The target, a STAS domain-containing protein from Streptomyces: MLEVVHRDDDLVVAALPEDVDLFAAESLRAEIERLLGQGCRRLVLDASRTAYLDSTGVSLMLSWRRRLEERQGALVLAGPNEHLRRMMWILGLEEILPAYATVLEAQARVGRGLSQRPAAEDTGDTQGLEGASEV

The starting nanobody (VHH): QVQLQESGGGLVQPGGSLRLSCAASGLTGGIFNMSWYRQAPGKERELVATTDVLYDRTQYADSVKGRFTISRDNAKNTVSLQMNSLKPEDTAVYYCNLQTIRGDDVDNYWGQGTQVTVSS

A model of the two together, with the target as the first chain:
């Protein structure tokens, strides 16, 4: 079960369970859908209690990262043990799913630079506002 | 294009054995997970066995544990399911599932299935 431990605006800190695997997947996915629906854009996943993460768990986290980035947000990990860090390295995911030693550090770093989204790639015009349905 | 070819299904008497095989071709990413699922008429597709390449671990549904063995040959991109002591309840279409990863892209591929029928 994913446990939300802190929320501030669009930033959420949530604790991963001990096992992040096929059996946890449905519950984890459901909670993430709820957080996204409530406006989460910056997500810190506290992995300090996670002992096991299989290919299903990795696949879920990559999907969540992609969805958050589509919303100009970010996903980072906090406190993964040495085994999890080594696994992420083997998979080539260190830059894709950045990890920090503590939740506090991860909170400070999540989303840094996100305002780099191409604000101008919208057309640079602010059209009539019914455009809410347009875009 | 990625293709999965299942083989080895058929008709067998209770207590018999079959070996399913699934060969993958056209892969553009690394194999991440290999699994067998099955679906009996009127039932949901269920996991039978899975092997996680990263952890070199296998897991089995309780209903097949001790009777079925999943194995893989990474050099040939092949996963096999040895099914012993078959029961009528094992009658189903068996599907191979393959997950690949490249960068942050995880893709799922399914075979078209192979029929296993256990009947007197």
């Amino acid at each position: 079960m994913l446990e939300v431990v802190h929320r501030d605006d669009d930033l959420v800190v949530a604790a991963l369970p001990e096992d992040v695997d096929l059996f946890a997947a449905e519950s984890l996915r459901a909670e993430i859908e709820r957080l996204l629906g409530q406006g989460c854009r910056r997500l810190v996943l506290d992995a300090s209690r996670t002992a096991y993460l299989d290919s299903t768990g990795v696949s879920l986290m990559l999907s969540w990262r992609r969805r958050l980035e589509e919303r100009q947000g970010a996903l980072v990990l906090a406190g993964p043990n040495e085994h999890l860090r080594r696994m992420m390295w083997i998979l080539g995911l260190e830059e894709i799913l950045p990890a920090y030693a503590t939740v506090l550090e991860a909170q400070a770093r999540v989303g840094r630079g996100l305002s780099q989204r191409p604000a101008a790639e919208d057309t640079g015009d602010t059209q009539g506002l019914e455009g809410a349905s347009e875009v | 294009q990625v293709q999965l070819q299942e083989s080895g299904g058929g008709l067998v008497q209770p207590g018999g054995s079959l070996r399913l095989s699934c060969a993958a071709s056209g892969l553009t990413g690394g194999i991440f997970n290999m699994s067998w699922y099955r679906q009996a008429p009127g039932k949901e597709r269920e996991l039978v066995a899975t092997t996680d390449v990263l952890y070199d671990r296998t897991q089995y549904a309780d209903s097949v544990k001790g009777r079925f063995t999943i194995s893989r040959d990474n050099a040939k991109n092949t996963v096999s399911l040895q099914m012993n002591s078959l029961k009528p309840e094992d009658t189903a279409v068996y599907y191979c599932n393959l997950q690949t990863i490249r960068g942050d892209d995880v893709d799922n591929y399914w075979g078209q299935g192979t029929q296993v029928t256990v009947s007197s």

The site combines helices and loops. It offers hydrophobic side chains (target F23, V58, M87, I90, L91, L93 and I96), a stretch from target Y52 to S55, and charges including target D19, R65 and R66. Numbering is sequential along each chain, with no antibody scheme. All structures here, and every gain or loss, are computed estimates rather than measurements.

Variant 1 makes N33D in CDR1 and Y55F in CDR2. The starting design has no reliable placement on the target, so its residues have no contacts to compare. The pair is computed to be unfavorable, and the placement stays uncertain.

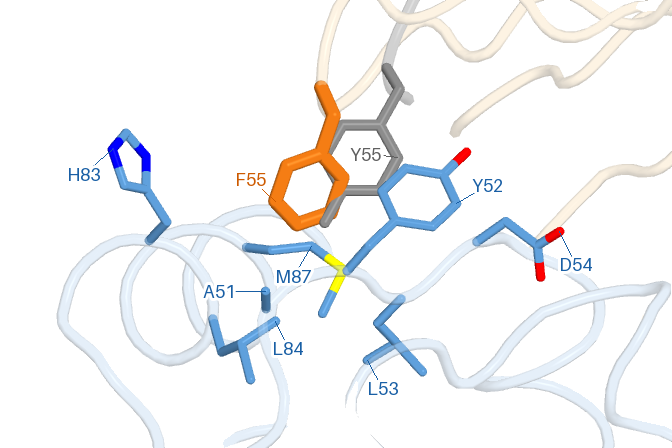
Y55F with target Y52, H83 and M87, showing the old side chain in gray, the new one in orange and target residues in blue. Here and below, any dashes link polar atoms that lie close in one sampled model; the description keeps to bonds found in a majority of the models.

Variant 2, also built on the start, combines D52E, Y55N and I101V. By the model, it is less likely to bind, and there is no dependable pose to say why.

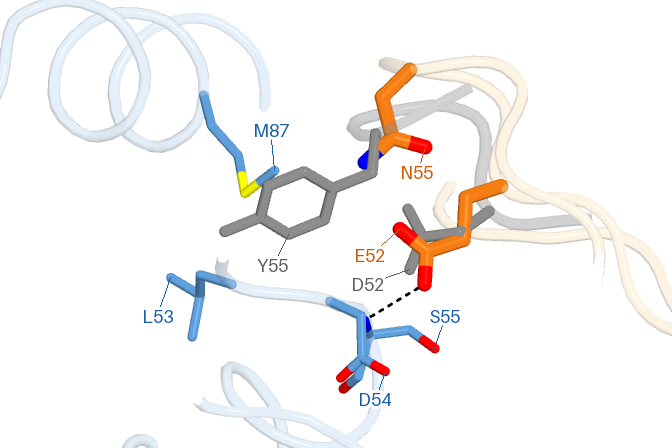
Y55N and D52E with target L53, D54, S55 and M87, the old binder overlaid on the new pose.

Variant 3 tries N33V, Y55T and D105L on the start. This set is computed to be unfavorable, again without a settled interface.

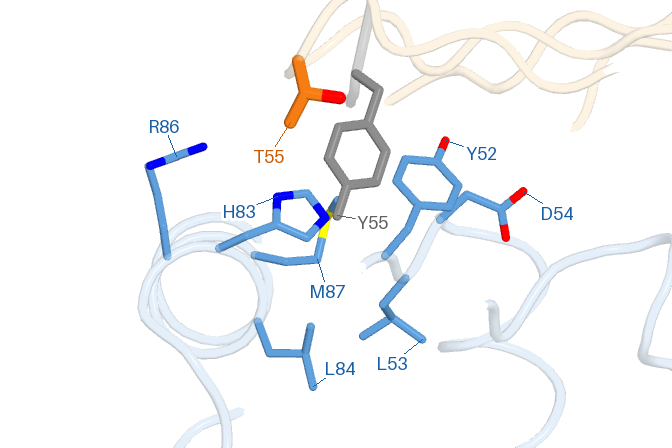
Y55T with target Y52, H83 and M87.

Variant 4 swaps two aliphatic side chains for rings, L54F and I101F. Binding is less likely by the model, the pose remains unresolved, and the start is still the current lead.

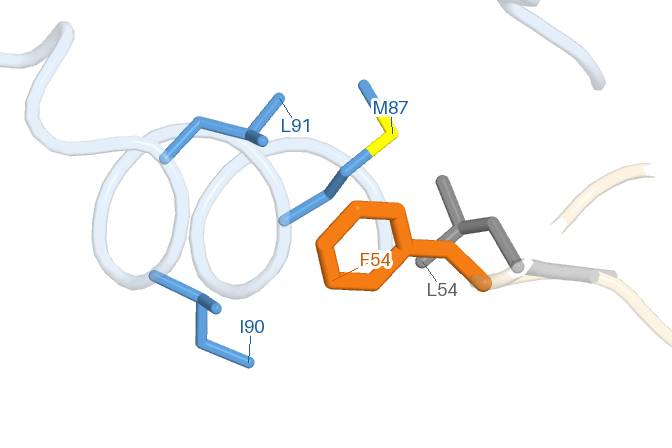
L54F with target M87, I90 and L91.

Variant 5 makes F32I, N33D and D52N. It is computed to be strongly favorable and becomes the current lead, now with a defined pose. Binder I32 rests against target D54, S55 and L91. Binder D33 hydrogen-bonds to the side chain and backbone of target S55, despite the like charge of target D54 nearby. Binder N52 hydrogen-bonds to target Y52 and the backbone of target L53. A smaller residue at 32 may let these polar groups reach their partners, though the three changes share the credit.

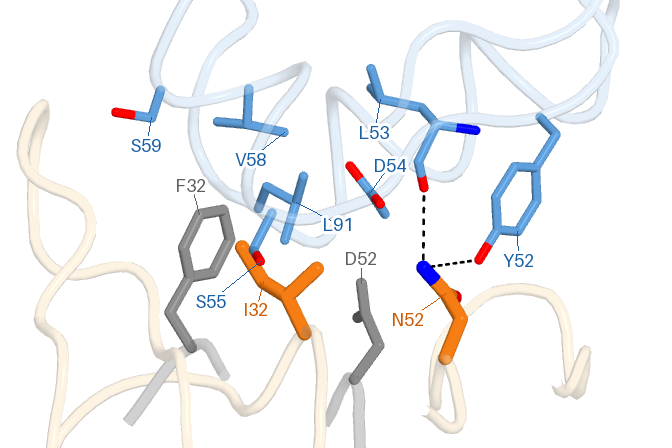
D52N and F32I with target Y52, L53, S55 and L91.

Variant 6 pairs I32F, at the contact with target D54, S55 and L91, with G103M, where glycine only grazes target L93 and I96. The model makes binding far less likely. The defined pose disappears, which fits a ring being too bulky at 32, although methionine could also contribute.

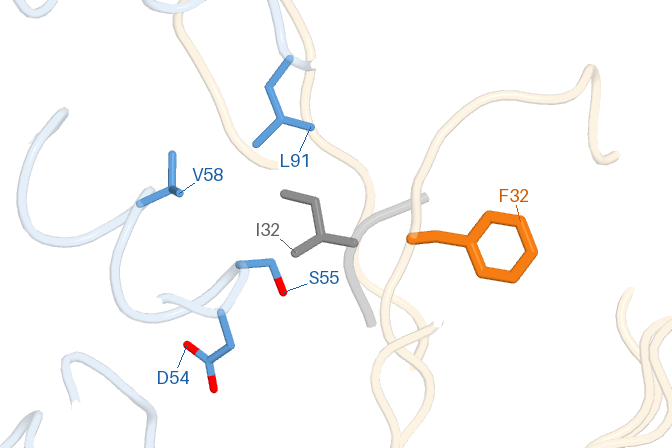
I32F with target D54, S55, V58 and L91.

Variant 7 makes I101L and N108D in CDR3. The isoleucine touches target L91, while the asparagine has no consistent partner. The result is computed to be unfavorable. Binder L101 reaches target L91 and L93, and binder D108 stays unengaged, so the contacts do not explain the loss.

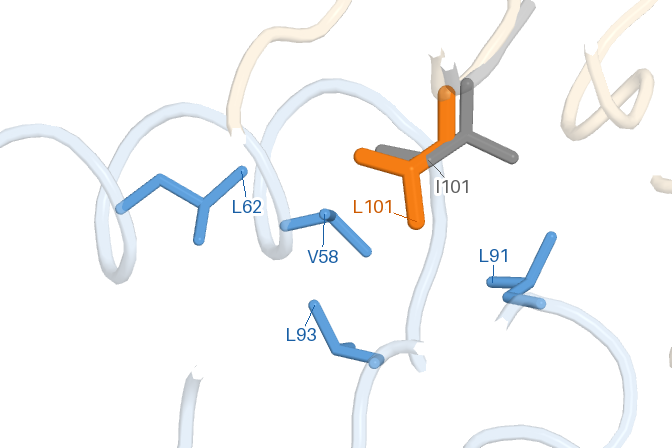
I101L with target V58, L62, L91 and L93.

Variant 8 combines G103A and D104Y. Next to the lightly engaged glycine, binder D104 forms a salt bridge with target R65, makes a backbone hydrogen bond with target R66 and touches target I96. This variant is far less likely to bind, by the model. Tyrosine keeps only the contact with target I96, alanine has no steady partner, and binder N52 loses its hydrogen bonds. Removing an acid beside the arginines is a plausible cause.

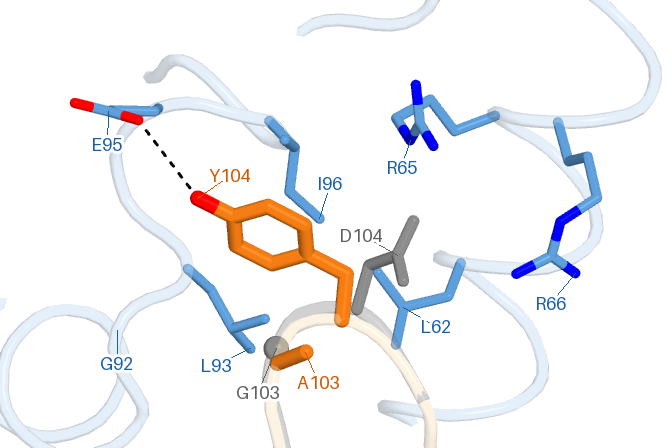
D104Y and G103A with target R65, R66, L93 and I96.

Variant 9 makes D33H and I101W, replacing the residues that bond to target S55 and lean on target L91. It is computed to be strongly unfavorable, and no reliable pose survives. Lost hydrogen bonds or crowding by either ring could be responsible.

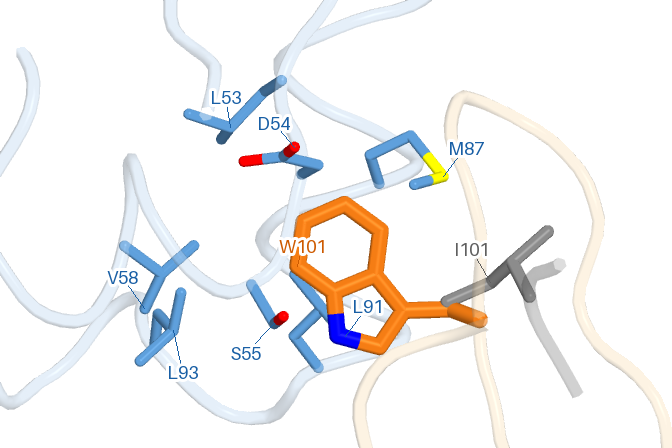
I101W with target V58, L91 and L93.

Variant 10 introduces I32Y, beside target D54, S55 and L91, and L54F, where leucine lies against target M87 and L91. By the model, binding is much less likely. Binder Y32 spreads to target L53, V58 and M87, while binder F54 adds target I90 and a backbone hydrogen bond with target H83. However, binder N52 and D104 lose hydrogen bonds. The larger side chains may gain packing at the expense of polar contacts elsewhere.

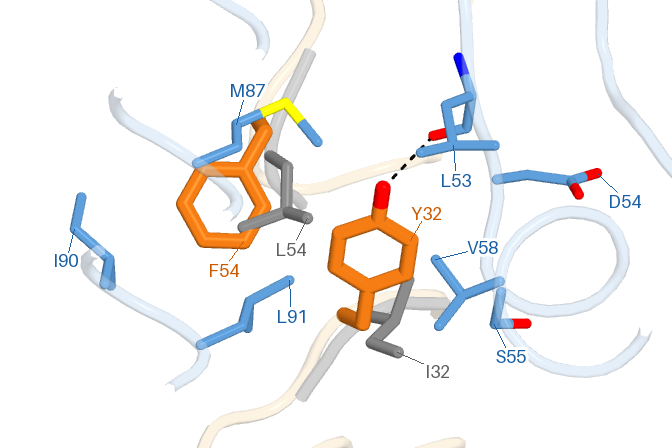
I32Y and L54F with target L53, M87, I90 and L91.

Variant 11 makes D33P and D105Q, replacing the acids that bond to target S55 and pair with target R66. The changes are computed to be strongly unfavorable, and the placement becomes uncertain. Proline cannot reproduce aspartate's side-chain hydrogen bonds and glutamine carries no charge, so both may hurt.

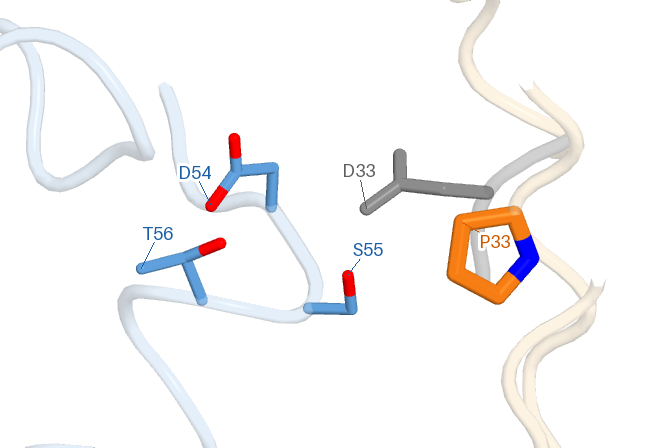
D33P with target D54, S55 and T56, the variant overlaid on the earlier design's pose.

Variant 12 combines G30I and Y55P. The glycine has no steady contact, whereas the tyrosine lies against target A51, Y52, L53, H83 and M87. The variant is more likely to bind, by the model, and replaces variant 5 as the current lead. Binder I30 meets target I90 and L91. Proline makes no lasting contact and binder N52 loses its bond to target Y52, but binder V53 gains target M87, and binder L54 trades target L91 for H83 and I90. The new hydrophobic packing may outweigh what is given up.

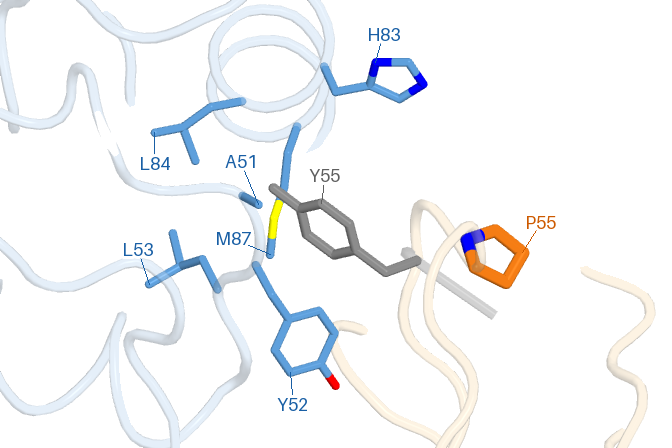
Y55P with target A51, Y52, L53, H83 and M87.

Variant 13 makes D33Y, L54Y and G103R. The aspartate bonds to target S55, the leucine touches target H83, R86, M87 and I90, and the glycine skims target L93 and I96. The combination is computed to be strongly unfavorable. With no trustworthy pose, crowding and lost hydrogen bonds are only possible explanations.

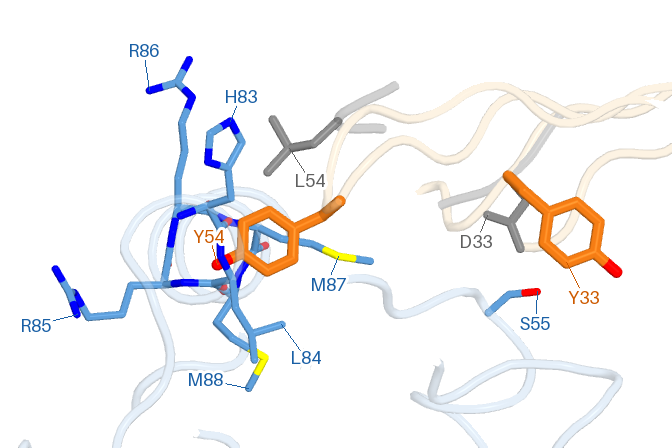
L54Y and D33Y with target S55, H83, R86 and M87, the variant overlaid on the earlier design's pose.

Variant 14 makes L54F and P55F, changing that same leucine and the unengaged proline. It is computed to be favorable and becomes the current lead. Binder F54 covers target M87, I90 and L91 and makes a backbone hydrogen bond with target H83. Binder F55 sits against target Y52, L53, H83 and M87. Some packing is lost elsewhere, including binder V53 against target M87, but the adjacent rings probably cover this largely nonpolar surface better. Both appeared separately in unfavorable variants, so their value seems to depend on the surrounding sequence.

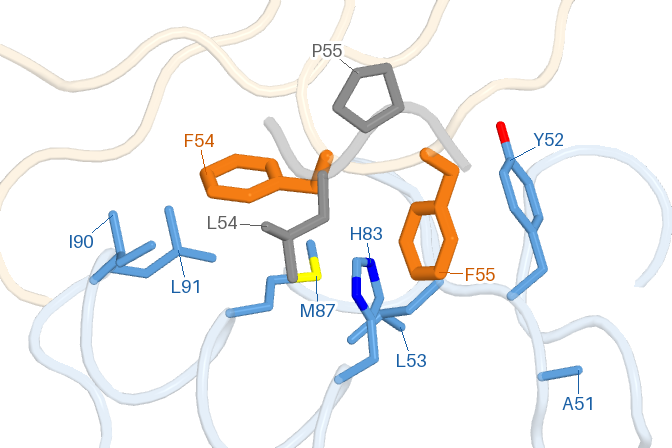
L54F and P55F with target Y52, H83, M87, I90 and L91.

Variant 15 combines I32R, Q59M and V106S. The isoleucine contacts target D54, S55 and L91, the glutamine target F23, and the valine target S59. Binding is far less likely by the model, which no longer settles on a pose. A long, charged arginine may fit poorly at 32, though the other changes cannot be excluded.

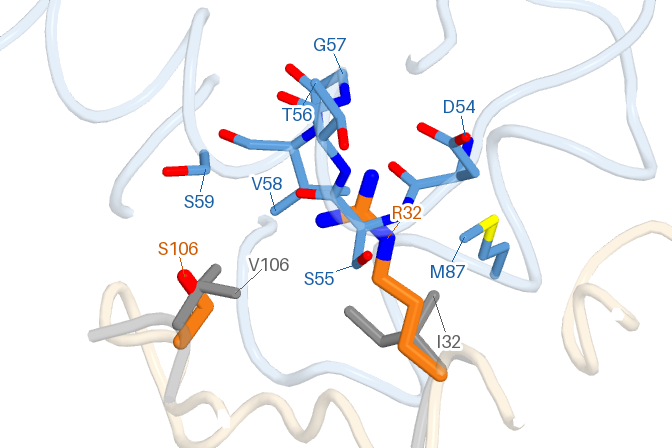
I32R and V106S with target D54, S55 and S59, the variant overlaid on the earlier design's pose.

Variant 16 makes F54V and R57F. The phenylalanine covers target M87, I90 and L91, while the arginine forms a salt bridge with target D19 and rests on target Y52. The pair is computed to be strongly unfavorable. Valine loses target L91 and the bond with target H83, and binder F57 keeps only target Y52. Binder Q59 also shifts from target F23 to Y52. Reduced packing and the missing salt bridge are both plausible causes.

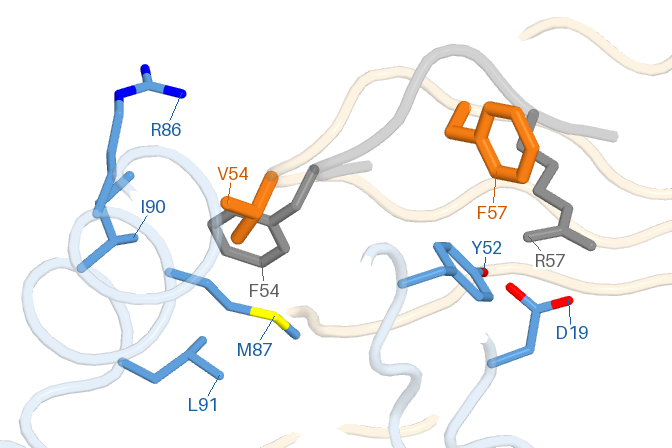
F54V and R57F with target D19, Y52, M87, I90 and L91.

The best design overall is variant 14, carrying G30I, F32I, N33D, D52N, L54F and Y55F relative to the start. By the model, it is far more likely to bind than the start, and its interface is confidently predicted.

Its sequence: QVQLQESGGGLVQPGGSLRLSCAASGLTGIIIDMSWYRQAPGKERELVATTNVFFDRTQYADSVKGRFTISRDNAKNTVSLQMNSLKPEDTAVYYCNLQTIRGDDVDNYWGQGTQVTVSS

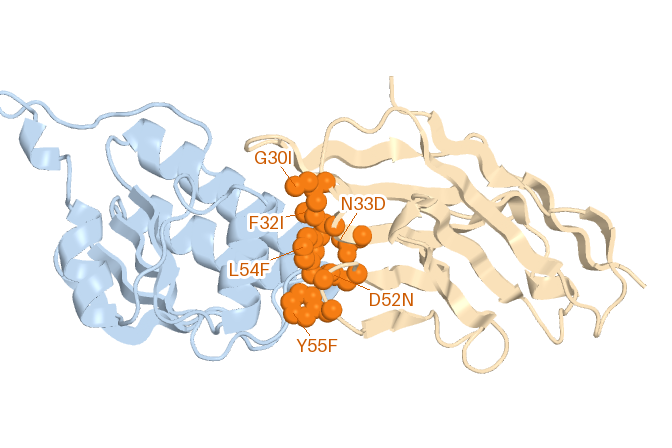
The final complex, with the target in pale blue, the binder in pale orange and side chains that differ from the start as orange spheres.

The predictions favor hydrophobic cover over target M87, I90 and L91, supplied by binder I30, I32, F54 and I101, with binder F55 extending it to target Y52 and H83. Alongside, they favor short hydrogen-bonding side chains: in the final model, binder D33 bonds to target S55, and binder N52 to target Y52 and L53. Complementary charges complete the interface, with binder R57 facing target D19, and binder D104 and D105 facing target R65 and R66.

On the binder, the predictions argue against aromatics or arginine at 32, rings at 33, enlarging G103, shrinking F54 to valine, and removing the salt-bridging charges. Since every variant carries several changes, each of these preferences is an inference from combinations.